Scientist: The target is a MarR family transcriptional regulator from Actinomycetes: MAEPPAAEQPNWLDPHQLHDWKALAGVLVALPSALESQLRRDSGLSLFSYLVMAGLSEVPDRSMPMSELVAFTQGSASRLSHTVTQLERQGWVTRAPSPDNGRVTLATLTDEGLAKLAEAAPAHVAEVRKLVVDVLGRDELSAVGAACRTLLDALLGVGGCPGQTHPDPA

The starting binder is: MSIAEILKEITIIILKKQIEIYKEQGDDMYAKIAEMQLQQVLDYDDDDDDDDDIDYLEDVLKQAIKLYLMYLIFKKNKKQQ

Predicted starting complex, target first:
Amino acid sequence: MAEPPAAEQPNWLDPHQLHDWKALAGVLVALPSALESQLRRDSGLSLFSYLVMAGLSEVPDRSMPMSELVAFTQGSASRLSHTVTQLERQGWVTRAPSPDNGRVTLATLTDEGLAKLAEAAPAHVAEVRKLVVDVLGRDELSAVGAACRTLLDALLGVGGCPGQTHPDPA
Amino acid sequence: MSIAEILKEITIIILKKQIEIYKEQGDDMYAKIAEMQLQQVLDYDDDDDDDDDIDYLEDVLKQAIKLYLMYLIFKKNKKQQ
Repeated sequence: MAEPPAAEQPNWLDPHQLHDWKALAGVLVALPSALESQLRRDSGLSLFSYLVMAGLSEVPDRSMPMSELVAFTQGSASRLSHTVTQLERQGWVTRAPSPDNGRVTLATLTDEGLAKLAEAAPAHVAEVRKLVVDVLGRDELSAVGAACRTLLDALLGVGGCPGQTHPDPA
Repeated sequence: MSIAEILKEITIIILKKQIEIYKEQGDDMYAKIAEMQLQQVLDYDDDDDDDDDIDYLEDVLKQAIKLYLMYLIFKKNKKQQ
């Protein structure tokens, strides 16, 4: 900063840290972009639509409150609502008030949506293998997985972080 | 003409400019990312002109802008070393 006071310096990344961070930032843009392109080409689905349907397929009754689905997909409520509207138009998802609490809206994957997901999944898994799993090899993928879990624990605020004992990073 | 068509053209213009910048700076990795995104946009069929077309194109543009802003931060960080 060009202010006259404080000789405080940012804790700049060193050249190795910057090199690795730049690569990670690139993957965070390039990988979702490639997966989006594959799903649209092969299945006519956006990546977010695929994730919504996959998430619903993994829970009981293929049904989940919209608020939980927002958290699960890590999207915004407005993006999720828009996506669910598109999936409803296709007949793949329905929305209805919960019978247990009318203030809660449930999103449900239909039989047609499950069939669409089942049709799309093999090509998507093949792309994940092509771009990530088979490129890295077992040890590298395990290391990436461990690093990503450490980052997610920090980002999601898993216990003991502020002013407490050190969490076990691995 | 349509909102999707306008957004597509803006996205193409921005990506082409970013590719030029990355190449001029010798950043082949980021140039390749931008080239991949450009090809995806050029191949995208937007003849339906629905909300899904707009959402896709907005997302590509947003990610391209994010990466470029991060790139400027990387360049500033490198100068401080």

Colleague: All the structures here, and every verdict on whether binding improves, worsens or holds, come from computation rather than measurement.

Scientist: What do Q63K and I73F do to the binder?

Colleague: Predicted affinity is about unchanged, so the starting design stays the parent. Binder residue 63 only grazed target V29 and now lies against P32, while F73 makes new contact with target W12 and L13. Perhaps offsetting this, binder M29 loses target A23 and binder F74 loses target A25.

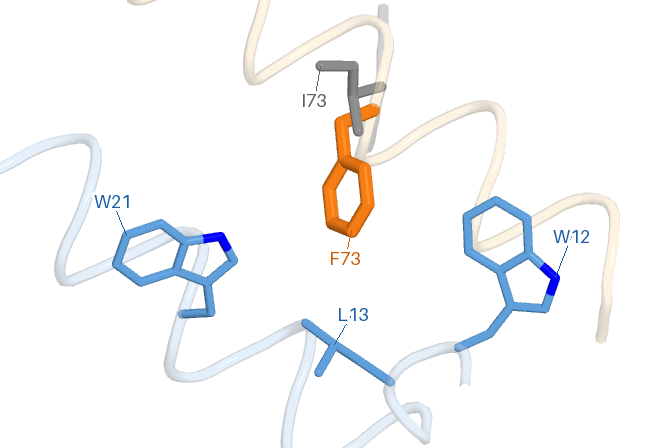
I73F beside target W12, L13 and W21, with the old side chain gray, the new one orange and target residues blue. In every panel, a dashed line is a polar contact in that particular model; some don't hold up in repeat predictions, and the text doesn't count them.

Scientist: And D27E with D51E?

Colleague: The calculation finds little difference, and the parent stays. Both changes lengthen an acidic side chain. E27 keeps the loop's salt bridge to target K22, while E51 only brushes target H82, which D51 rested against.

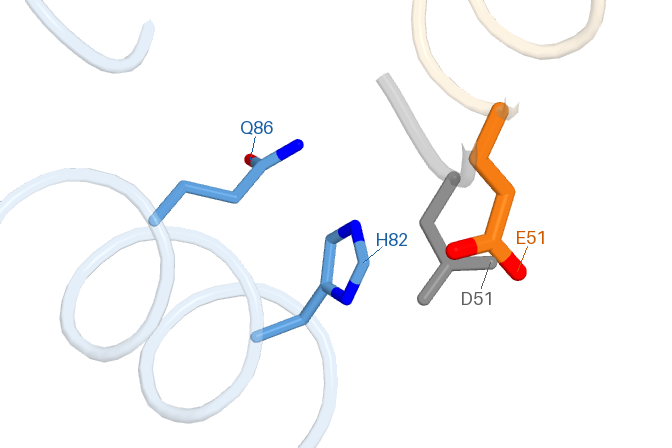
D51E with target H82 and Q86.

Scientist: Suppose Q63K comes with M70F.

Colleague: This mutant is expected to be a stronger binder and becomes the parent. In the binder's third helix, M70 touched target W21 and A25; F70 covers A25 and V29, a nonpolar patch that plausibly suits a broad ring. K63 meets target P32 and S33. Binder Q37 also gains a hydrogen bond to S33 and binder K66 reaches V29, though binder M29 loses target K22. The two changes share the credit.

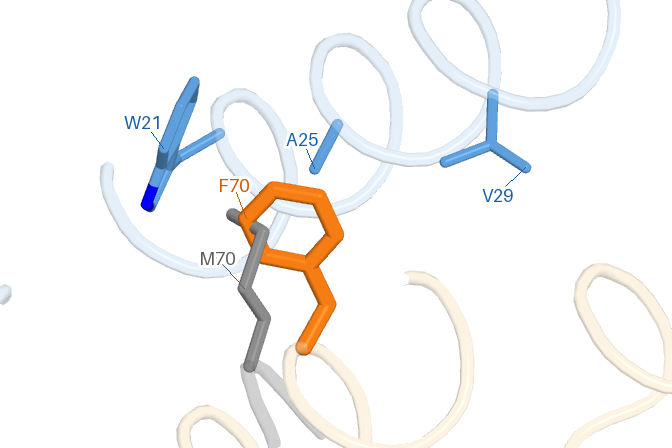
M70F with target W21, A25 and V29.

Scientist: How about M36E and D52E?

Colleague: Predicted affinity falls sharply, and both are dropped. M36, in the second helix, lay against target A30, and D52 skimmed target R40 and Q86. The mutant cannot be placed reliably, so its contacts are unknown. A charge beside nonpolar A30 may be costly.

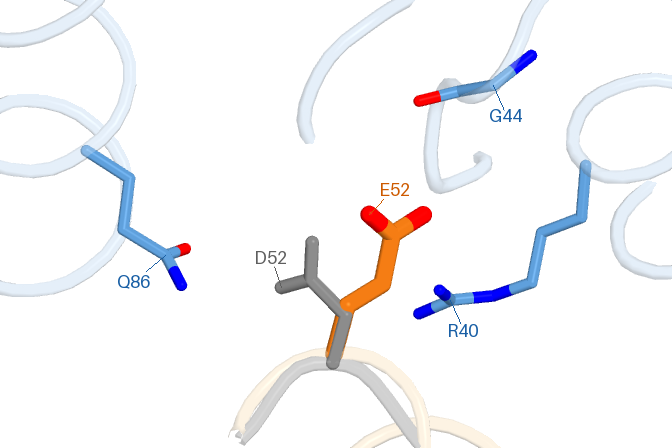
D52E laid onto the parent's pose, with target R40, G44 and Q86.

Scientist: What about D27G and Q80L?

Colleague: The pair is strongly disfavored by the calculation and is not kept. D27 paired with target K22, and Q80 leaned on target W12. No trustworthy complex emerges, but glycine cannot form that salt bridge and makes a loop floppier, which could contribute.

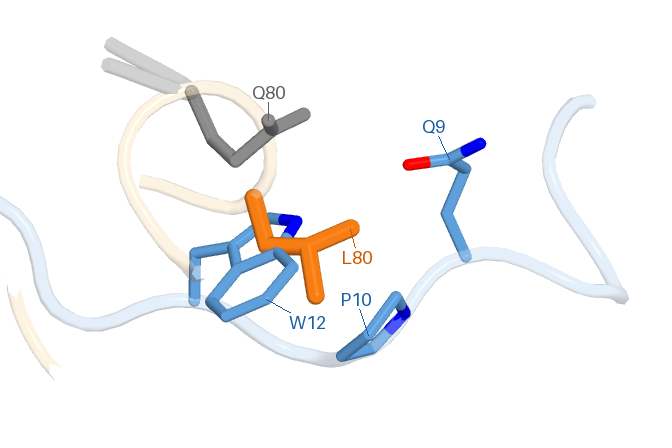
Q80L laid onto the parent's pose, with target Q9, P10 and W12.

Scientist: And M36R with F70M?

Colleague: That is a poorer predicted binder, so the parent stands. R36 gives up methionine's contact with target A30 and merely grazes A34. Restoring M70 keeps target A25 but loses V29. Binder K63 also leaves target P32 and S33, and binder Q37 loses its hydrogen bond. Reduced nonpolar contact at either changed position could be responsible.

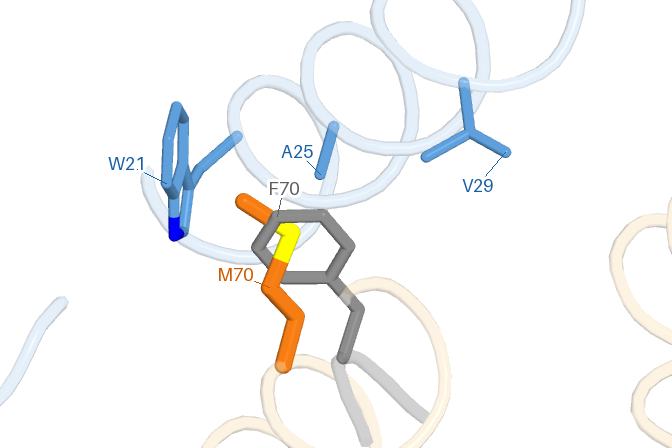
F70M with target W21, A25 and V29.

Scientist: What happens with D51E, E58K and I73F together?

Colleague: They are expected to enhance affinity, and all enter the parent. D51 had no stable contact in the previous parent, whereas E51 lies against target H82 and forms a salt bridge with R89, presumably helped by its longer reach. F73 lightly touches target L13 and W21, where isoleucine had no lasting contact. Residue 58 stays clear of the target either way. D51E and I73F each appeared earlier in neutral mutants, so context seems to matter.

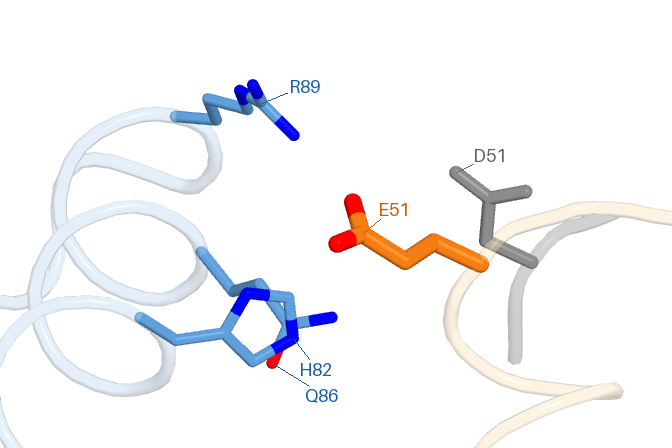
D51E with target H82, Q86 and R89.

Scientist: What do I33A and Q81A do?

Colleague: This is expected to be a much weaker binder and is discarded. I33 covered target G26 and A30, while Q81, at the binder's end, hydrogen-bonded to the backbone of target L13 and touched D14 and P15. The mutant's placement is too uncertain to read. Since G26 and A30 are so small, the binder probably has to supply the bulk there, and alanine offers little.

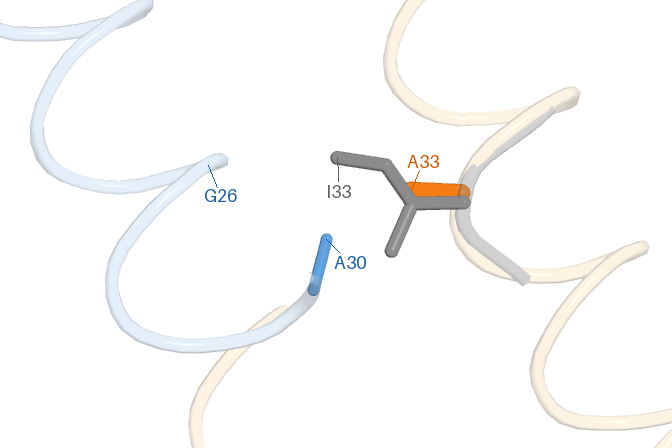
I33A laid onto the parent's pose, with target G26 and A30.

Scientist: And D27E combined with D52N?

Colleague: Predicted affinity rises, making this the parent. E27 preserves the salt bridge to target K22. N52 removes a negative charge and trades a backbone hydrogen bond with target R40 for a glancing touch, which does not explain the gain. It may arise elsewhere: binder M29 regains target K22, and binder F70 and F73 both settle against target W21.

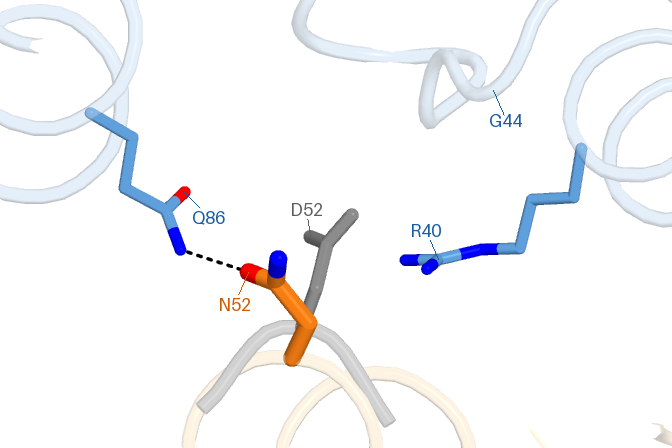
D52N with target R40, G44 and Q86.

Scientist: How do F73A, F74V and Q80N fare?

Colleague: They are expected to reduce affinity greatly, and the mutant is set aside. A73 loses the ring's contacts with target L13 and W21. V74 retains target L18 and K22 but not W21, and N80 lets go of target W12. Binder Y30 and Q81 also lose their hydrogen bonds to the target's backbone. Shrinking neighboring rings together probably leaves this hydrophobic patch underfilled.

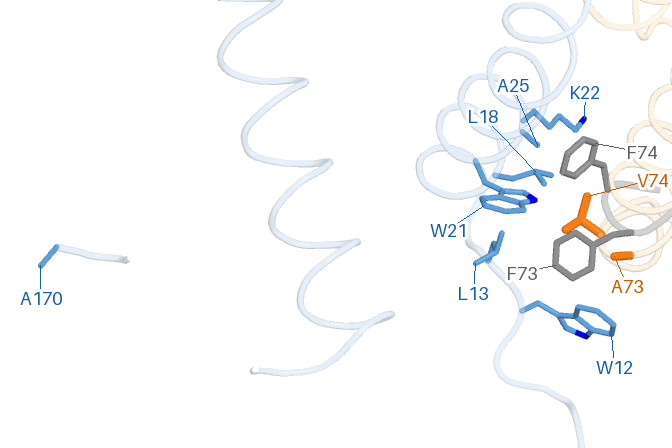
F74V and F73A with target W12, L13, L18, W21, K22, A25 and A170.

Scientist: What about M29Y and K78V?

Colleague: The calculation disfavors them, so neither is kept. Binder M29 rested on target K22 and A23, but Y29 finds no steady contact, perhaps because a rigid ring fits less readily than flexible methionine. Residue 78 only brushes target L18, before and after.

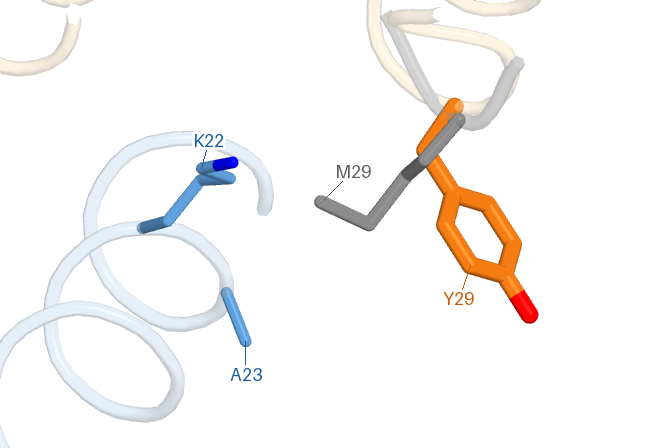
M29Y with target K22 and A23.

Scientist: And Y56A with F74Y?

Colleague: That gives a far poorer predicted binder, and the parent holds. Y56 spanned target E36 and R40; alanine keeps only R40, which binder Y44 now touches too. Y74 keeps target L18 and K22 but loses W21, and binder Y30 comes away from target G26. Either the missing ring at 56 or a hydroxyl near nonpolar surface at 74 could be the cost.

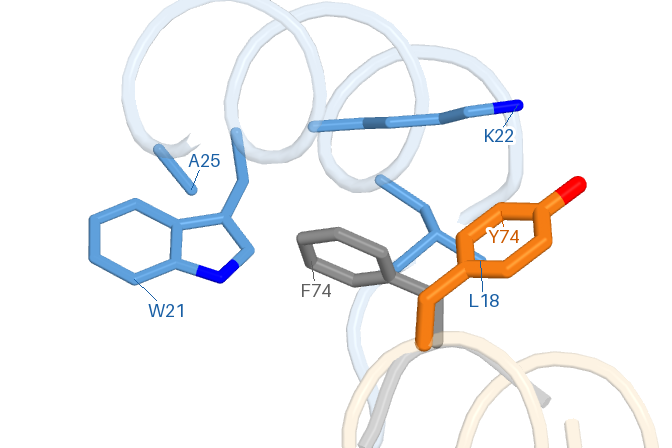
F74Y with target L18, W21, K22 and A25.

Scientist: What comes of E27K and F73M?

Colleague: Predicted affinity falls steeply, and both are rejected. No dependable arrangement is found, but lysine would put a positive charge where E27 paired with target K22, and methionine removes the ring that met target L13 and W21. Mutants lacking an acid at 27 have fared badly, though always with another change present.

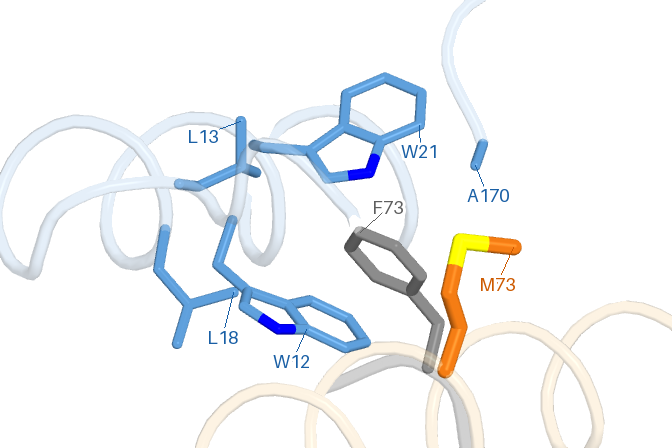
F73M laid onto the parent's pose, with target W12, L13, L18, W21 and A170.

Scientist: How about E51R and F70L?

Colleague: The mutant is expected to be a weaker binder and is not carried forward. The salt bridge to target R89 gives way to neighboring positive charges, which should repel, and binder D55 loses its hydrogen bond to target H82. L70 reaches only target A25, where phenylalanine also covered W21 and V29. Like methionine, leucine seems to cover this patch less well.

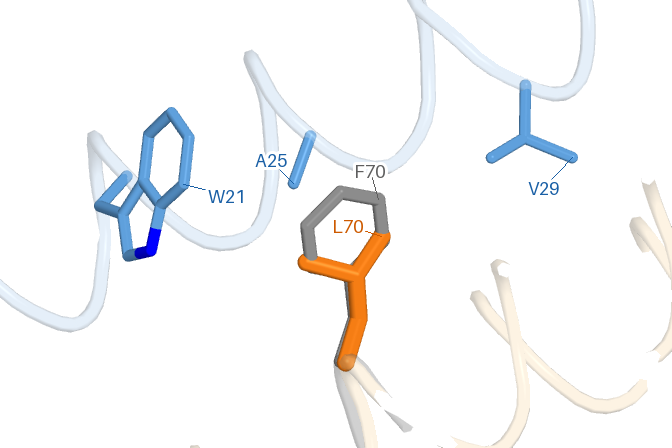
F70L with target W21, A25 and V29.

Scientist: And F74I with Q80N?

Colleague: The pair is favored by the calculation and joins the parent. I74 holds target L18 and K22, N80 keeps glutamine's contact with target W12, and binder K78 now rests on L18. Yet residue 74 loses target W21, and binder Y30 loses its hydrogen bond to target G26, so the contacts explain the gain poorly. Both losses also occurred in the V74 and Y74 mutants, so by themselves they are unlikely to account for those results.

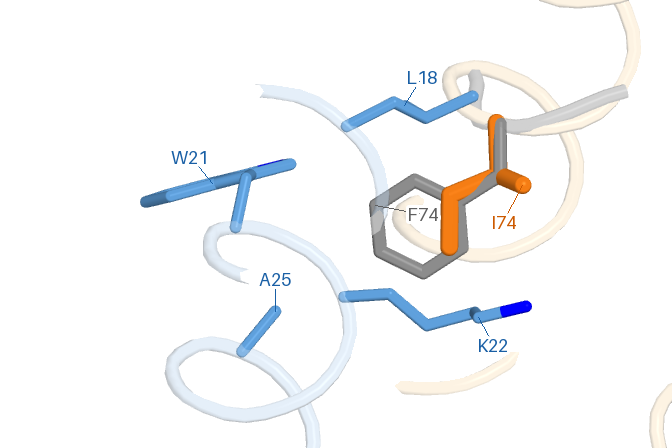
F74I with target L18, W21, K22 and A25.

Scientist: Which design is best overall?

Colleague: That last mutant, a far better predicted binder than the start, with a confidently modelled interface. It carries D27E, D51E, D52N, E58K, Q63K, M70F, I73F, F74I and Q80N: MSIAEILKEITIIILKKQIEIYKEQGEDMYAKIAEMQLQQVLDYDDDDDDENDIDYLKDVLKKAIKLYLFYLFIKKNKKNQ

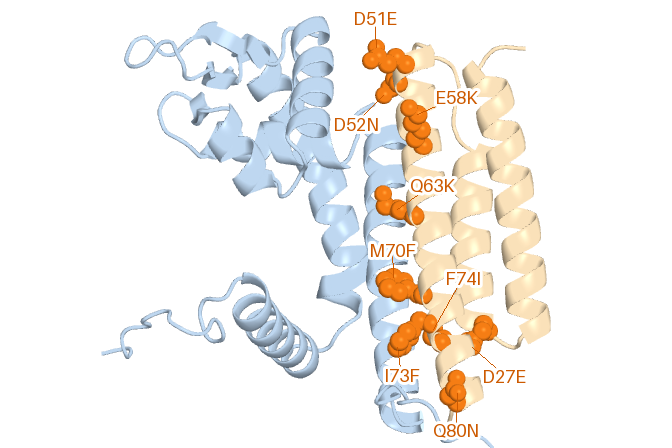
The whole final complex, target pale blue and binder pale orange, with side chains that differ from the start as orange spheres.

Scientist: So what does this target want from a binder?

Colleague: The predictions favor broad nonpolar coverage of the target from W12 to A30. On the binder's third helix, that means phenylalanine at 70 over target W21, A25 and V29, phenylalanine at 73 against L13 and W21, and a hydrophobe such as isoleucine at 74 against L18. From the second helix, binder M29, I33 and M36 cover target A23, G26 and A30.

Around this core, they favor acids at binder 27 and 51, facing target K22 and R89, and tyrosine at 56 across target E36 and R40. Binder K63 lies over target P32 and S33, while binder Q37, Q40, D55, N77 and Q81 supply hydrogen bonds.

They argue against positive charge at binder 27 or 51, either charge at 36, tyrosine at 29, and smaller side chains at 33, 56, 70 or 73. Since every mutant combined changes, each of these preferences is an inference.